# Substitutions in a minibinder against a LAGLIDADG homing endonuclease

The target is a homing endonuclease LAGLIDADG domain-containing protein from Chloroflexota.

Target sequence: MVSDAEAAYTAGIIDGEGSVSLTRNRKFRWPSPQVSVASNDRELLEWLRHLFGGTIVVKQPRKPAHSLSFEWKLTDRRALCFLQIVRPYLVIQRKIQRTDLLLDAYLECTPRNGRYTPEMVEKKQKLIEQFTSLP

Starting binder: HKFDMDVELLEVEDENSEDLTHYGAEFRVVKGGKVYYFSLELIGDDADLDTPQPTADFSNEEFDDLTERAKAAALAYIAAQ

The predicted pose of the binder on its target:
């Protein structure tokens, strides 16, 4: 169970260092919601993973003397659940707009079984267009 | 095969991380003389097949079969590497 304090703190991380996106990860796949946070401090990302789940990717530096960098991310419906928890505490308008669009529109145009009706396809295309027009 | 569909693996993307097995894969499917393209997400034990093309040409049973065939083909390719 995530406390109000944890949700507010996490929203601050998202406002400052996080990304809210609609990402096409594959050639033949609809884009899906993604939330990510990049940091050199793995302990911050482990804290996020403890609270919300998700994955941590380790990025090797170009030079051996540089610090490792890490990225925590959530995708799809898990990203939506996360956004619903932190939404009340977000401050930066472009992230609020992205979050609200995903929370309002993604599920009604995204079947669990991959079988889209013509209505869902139309709504998905509209969502993608709307998201792309946001700052 | 149970359904008359040709399923061809095109490419596998290795996106594994320290904590999670993650692959993507792309497929060409021929059904009734029409060609369709699908992408598969393999995350842990979960397989999720998708396409931006209309899927009304496939029954629920056909789509389930495609998903299992795509998963099996991707896993076989991965095991052979």
């Amino acid at each position: 169970m995530v406390s109000d304090a944890e949700a507010a703190y996490t929203a601050g991380i998202i406002d400052g260092e996080g990304s809210v996106s609609l990402t096409r990860n594959r050639k033949f796949r609809w884009p899906s919601p993604q939330v990510s946070v990049a940091s050199n401090d793995r302990e911050l990302l482990e804290w996020l993973r403890h609270l919300f789940g998700g994955t941590i990717v380790v990025k090797q530096p170009r030079k051996p003397a540089h610090s490792l960098s890490f990225e925590w991310k959530l995708t799809d419906r898990r990203a939506l659940c996360f956004l619903q928890i932190v939404r009340p505490y977000l401050v930066i308008q472009r992230k609020i707009q992205r979050t609200d669009l995903l929370l309002d529109a993604y599920l009604e145009c995204t079947p669990r079984n991959g079988r889209y009706t013509p209505e869902m396809v139309e709504k998905k295309q509209k969502l993608i267009e709307q998201f792309t027009s946001l700052p | 095969h149970k359904f008359d569909m040709d399923v061809e693996l095109l490419e596998v993307e290795d996106e594994n991380s320290e904590d999670l097995t993650h692959y993507g894969a792309e497929f060409r499917v021929v059904k009734g003389g029409k060609v369709y393209y699908f992408s598969l997400e393999l995350i842990g034990d979960d397989a999720d097949l998708d396409t931006p093309q209309p899927t009304a040409d496939f029954s629920n049973e056909e789509f389930d079969d495609l998903t299992e065939r795509a998963k099996a083909a991707a896993l076989a390719y991965i095991a052979a590497q």

All structures and binding outcomes here are computed predictions, not measurements.

## 1. E26K, F58L, N60H

With E26K, F58L and N60H, the binder is predicted to bind more weakly than the start, which remains the working design. Originally, its Glu26 rests against target Lys27 and Phe28, while its Phe58 backbone and Asn60 hydrogen-bond to target Arg115. The mutant cannot be placed reliably. A lysine beside target Lys27 may be repelled, but the three effects cannot be separated.

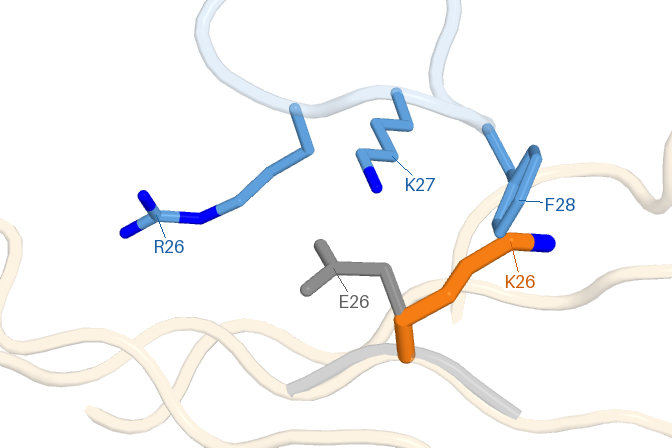
E26K overlaid on the earlier pose near target Arg26, Lys27 and Phe28, with the old side chain gray, the new one orange and target residues blue. In every panel, a dashed line is a polar contact in that particular model; a bond that most other predictions lack is treated as absent in the text.

## 2. E15Q, P52V

E15Q and P52V leave predicted binding essentially unchanged and are not kept. In the binder's loops, Gln15 replaces a salt bridge to target Arg26 with a hydrogen bond, and Val52 adds a backbone hydrogen bond with target Phe28. Binder His22 loses its bond to target Arg26, so gains and losses may cancel.

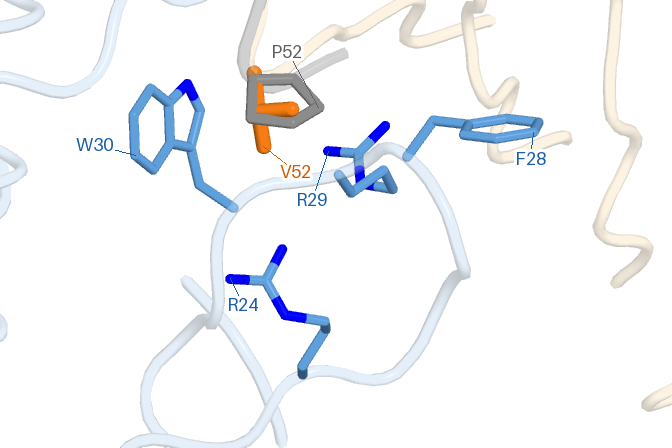
P52V beside target Phe28, Arg29 and Trp30.

## 3. Y23R, G24R

The Y23R, G24R mutant is predicted to bind more weakly and is dropped. Both original residues, in the binder's second strand, only graze target Arg26. No dependable complex emerges, plausibly because the added arginines face an already positive target loop.

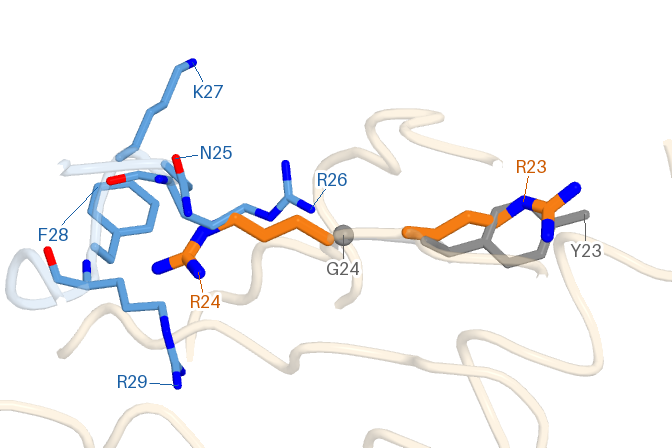
Y23R and G24R overlaid on the earlier pose near target Arg26, Lys27 and Arg29.

## 4. D19A, N60D

Together, D19A and N60D give tighter predicted binding, and this mutant becomes the working design. Binder Ala19 gives up a loop salt bridge to target Arg49. In the binder's helix, Asp60 turns a hydrogen bond with target Arg115 into a salt bridge and also bonds to target Asn113. Binder Glu18 gains a backbone hydrogen bond with target Ile56. These gains may outweigh the lost bridge, though neither substitution is tested alone.

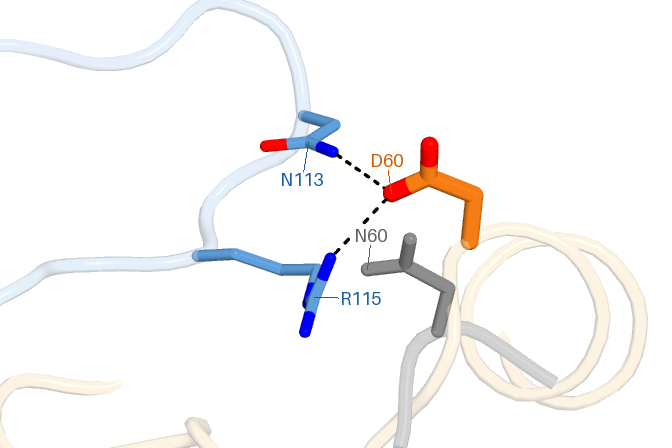
N60D with target Asn113 and Arg115.

## 5. F63W

F63W weakens predicted binding, so Phe63 stays. This binder helix residue lies against target Asn113, Gly114 and Arg115. Tryptophan hydrogen-bonds to the Asn113 backbone, but binder Asp60 loses its own bond to that residue, and binder Glu18 its backbone bond to target Ile56. The larger ring may unsettle the fit.

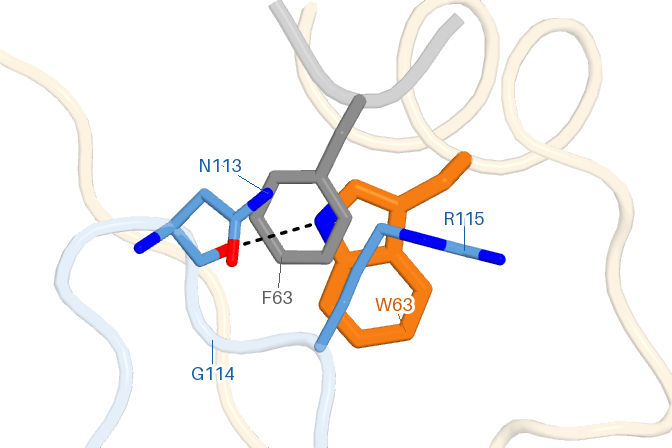
F63W against target Asn113, Gly114 and Arg115.

## 6. E18M, E26Q, E41K

A mutant carrying E18M, E26Q and E41K is predicted to bind far more weakly and is discarded. In the working design, Glu18 and Glu41 form salt bridges with target Arg42 and Arg26, respectively, and Glu26 touches target Lys27 and Phe28. The mutant has no trustworthy placement. Removing three acids and adding a lysine probably spoils the charge match.

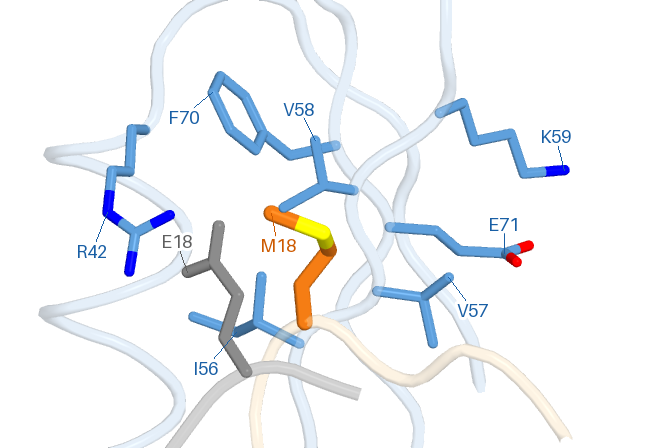
E18M overlaid on the earlier pose near target Arg42, Ile56 and Val58.

## 7. S17M, D50H

Predicted binding weakens with S17M and D50H, and neither is retained. Binder Met17 reaches target Thr55 and Val57, where serine made little contact, and His50 lies against target Arg29 as aspartate did. However, binder Asp48 loses its salt bridge and backbone hydrogen bond to that arginine, which may cost more than the new packing returns.

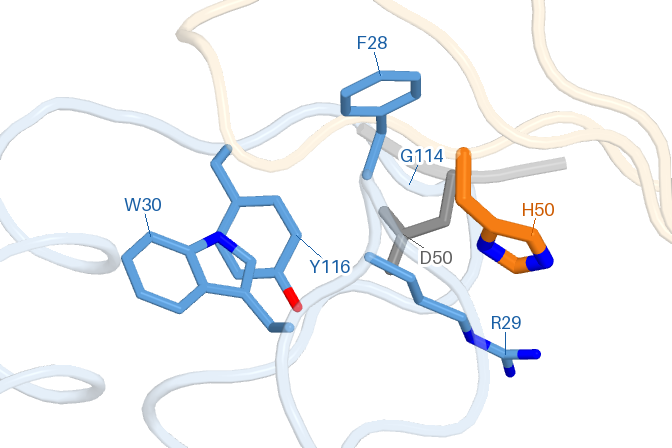
D50H near target Arg29, Trp30 and Tyr116.

## 8. P52Y, D60N, F63M

The combination of P52Y, D60N and F63M is predicted to bind more tightly and becomes the working design. Binder Tyr52 still touches target Phe28 and Trp30 and adds a backbone hydrogen bond with Phe28; unlike proline, it has an amide hydrogen to donate. Valine made that bond without a net gain in mutant 2, so it may not suffice.

Binder Asn60 keeps the bond to target Asn113 but forfeits the salt bridge, while Met63 preserves phenylalanine's contacts. Elsewhere, binder Glu13 gains a salt bridge with target Arg26.

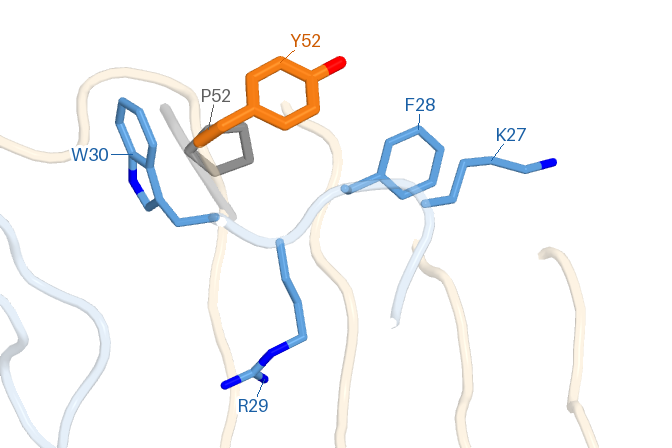
P52Y beside target Phe28, Arg29 and Trp30.

## 9. E41D, N60I

E41D with N60I is predicted to bind more weakly, leaving the working design unchanged. In the binder's third strand, the shorter Asp41 keeps its salt bridge to target Arg26, but no longer lies along Arg26 and Arg29 and sits near the like-charged target Asp76. Binder Ile60 cannot make asparagine's hydrogen bond to target Asn113. Either change could be responsible.

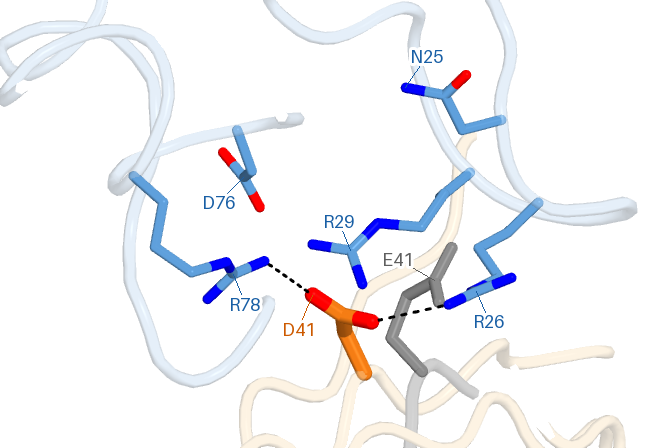
E41D among target Arg26, Arg29 and Asp76.

## 10. L20M, E41S, Y52W

Weaker binding is predicted for L20M, E41S and Y52W, which are set aside. Binder Met20 gains contact with target Arg78, and Trp52 adds a hydrogen bond to the target Lys27 backbone. Binder Ser41, though, makes no lasting contact, so losing glutamate's hold on target Arg26 and Arg29 is a likely cost.

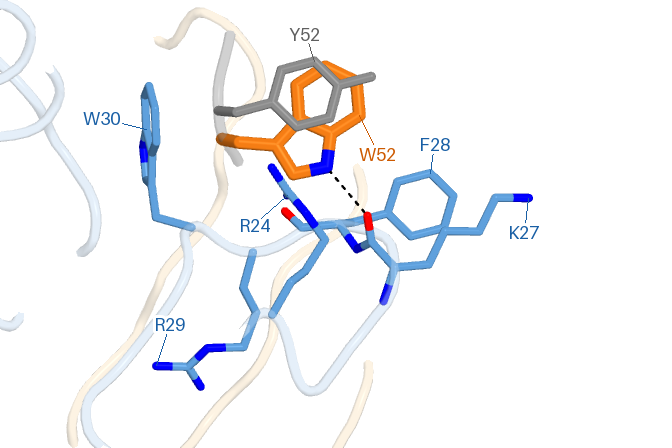
Y52W with target Lys27, Phe28 and Trp30.

## 11. Y37E

The single mutant Y37E is predicted to bind more tightly and is carried forward. At this position in the binder's third strand, both side chains lean on target Phe28, so the contacts do not explain the gain. Extra negative charge near the target's basic loop may help.

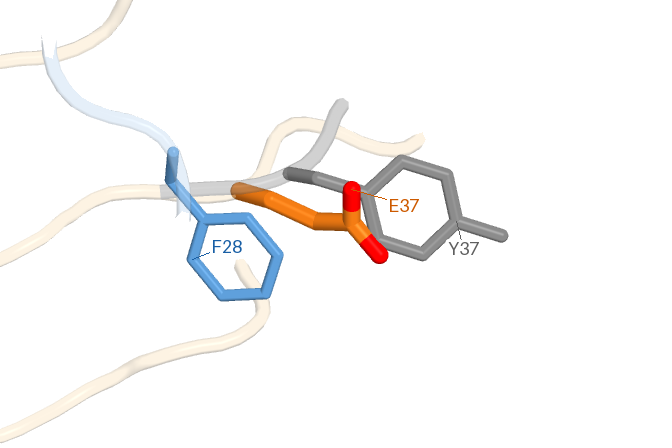
Y37E next to target Phe28.

## 12. E15D, L40M

E15D and L40M tighten predicted binding, and both join the working design. Binder Asp15 retains the salt bridge to target Arg26 with less packing, while Met40, like leucine, scarcely reaches the target. The benefit may be indirect, since binder Glu18 gains a salt bridge with target Arg49 and settles against Ile56.

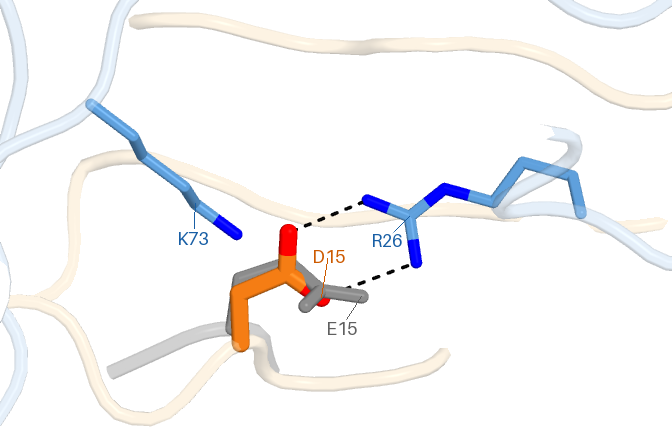
E15D near target Arg26 and Lys73, with the old binder overlaid on the new pose.

## 13. S17D, G24A, F58Y

With S17D, G24A and F58Y, the binder is predicted to bind much more weakly, so none is adopted. Binder Asp17 trades contact with target Thr55 for a hydrogen bond to the Gly54 backbone. Binder Ala24 meets target Arg26, and Tyr58 keeps its backbone bond to target Arg115. The damage may lie at binder Glu18, which loses its bridges to target Arg42 and Arg49 and its backbone bond with Ile56.

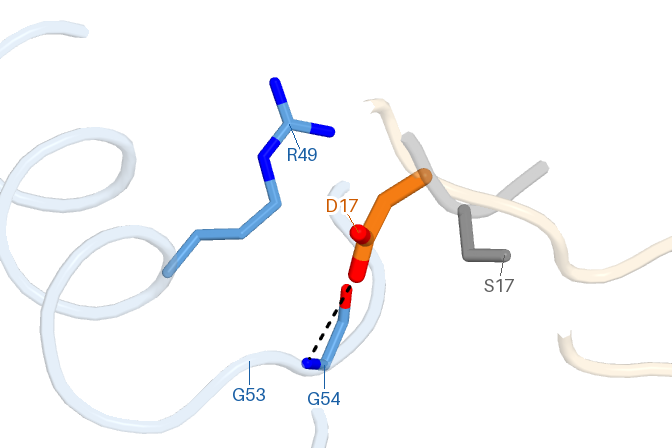
S17D near target Arg49, Gly53 and Gly54, with the old binder overlaid on the new pose.

## 14. D50A

D50A alone greatly weakens predicted binding and is rejected. From the binder's fourth strand, Asp50 hydrogen-bonds to target Tyr116 and the Trp30 backbone, linking two target loops. Alanine keeps only the contact with target Arg29, and binder Glu13 and Glu18 also lose interactions. The carboxylate appears to help position the wider interface.

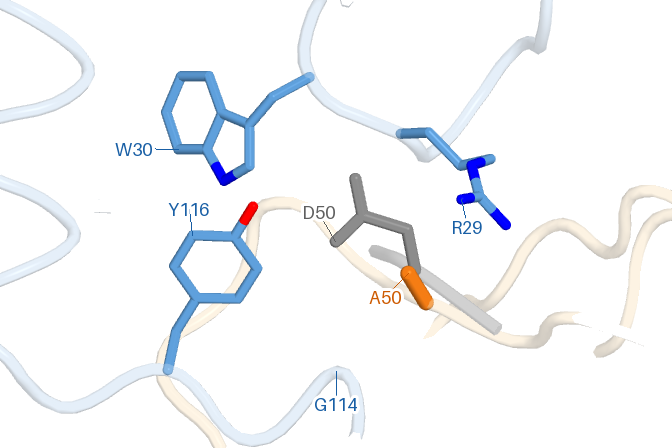
D50A among target Arg29, Trp30 and Tyr116.

## 15. D15E, I43F, Y52F

The D15E, I43F, Y52F mutant is predicted to bind far more weakly and is not kept. Each binder position retains its target partners: Arg26 for Glu15, Arg78 for Phe43, and Phe28 through Trp30 for Phe52. Yet the binder shifts, and its Glu18 loses bonds to target Arg42, Arg49 and Ile56. Local contacts do not reveal which substitution causes this.

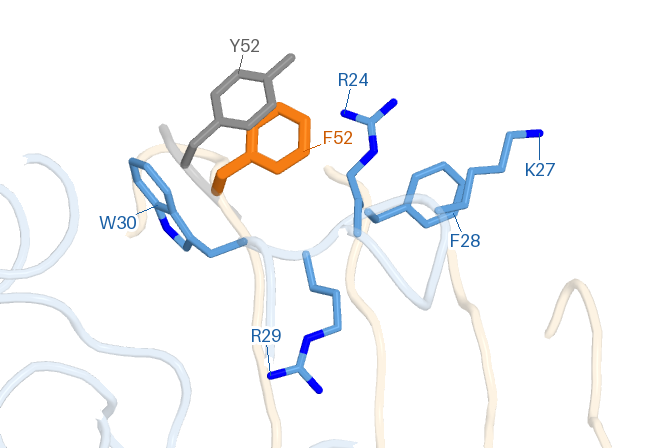
Y52F beside target Phe28, Arg29 and Trp30.

## 16. N16S, D48E, D50R

Much weaker binding is predicted for N16S, D48E and D50R, and the working design stands. Its Asn16 bonds to the target Val58 backbone, its Asp48 pairs with target Arg29, and its Asp50 holds target Trp30 and Tyr116. The mutant's placement is uncertain. Binder Arg50 would plausibly repel target Arg29, though the other substitutions may contribute.

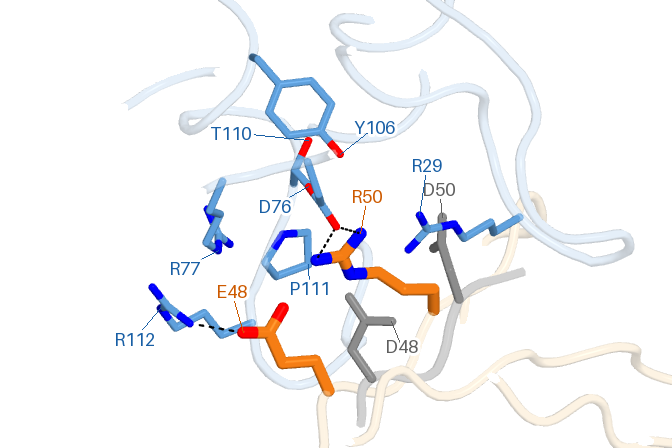
D48E and D50R overlaid on the earlier pose near target Arg29, Asp76 and Arg112.

## 17. E13L, N60L

E13L and N60L sharply weaken predicted binding and are dropped. Leu13, in the binder's first strand, loses the salt bridge to target Arg26. Binder Leu60 exchanges a hydrogen bond to target Asn113 for packing against Arg115, and binder Glu18 loosens its hold too. Nonpolar side chains seem poor replacements for this polar pair.

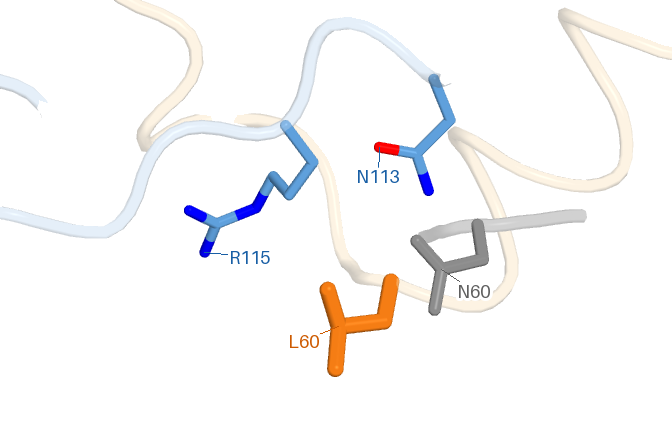
N60L with target Asn113 and Arg115.

## The final design and what the target wants

The best design is mutant 12, which carries E15D, D19A, Y37E, L40M, P52Y and F63M. It has a confidently modelled interface and is predicted to bind far more tightly than the start.

Final binder: HKFDMDVELLEVEDDNSEALTHYGAEFRVVKGGKVYEFSMELIGDDADLDTYQPTADFSNEEMDDLTERAKAAALAYIAAQ

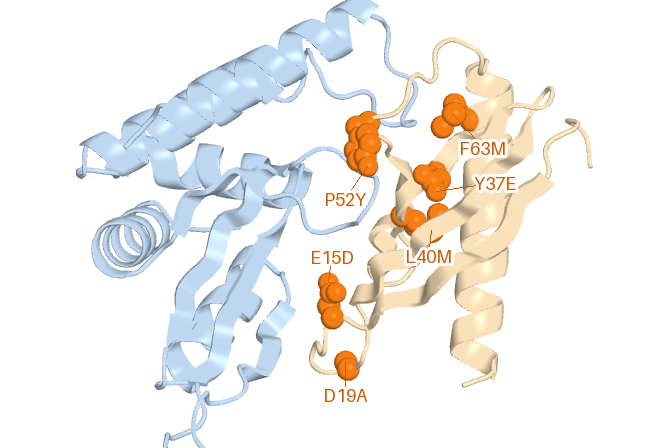
The final complex, with the target pale blue, the binder pale orange and side chains that differ from the start as orange spheres.

The predictions favor an acidic binder face against this arginine-rich site. Binder Glu13, Asp15 and Glu41 surround target Arg26, while binder Glu11, Asp46 and Asp48 pair with target Lys27, Arg78 and Arg29, respectively. Binder Glu18 engages target Arg42, Arg49 and Ile56, and several large setbacks coincide with its release. Single substitutions give the clearest evidence, favoring aspartate over alanine at binder position 50 and glutamate over tyrosine at 37.

Combined substitutions suggest, less firmly, that the binder does best with glutamate's reach at 41, tyrosine at 52, and a small hydrogen-bonding residue, asparagine or aspartate, at 60. Position 63 accommodates methionine or phenylalanine. The predictions disfavor tryptophan there, nonpolar residues at 13 and 60, and added positive charge facing the target loop from Arg26 to Arg29.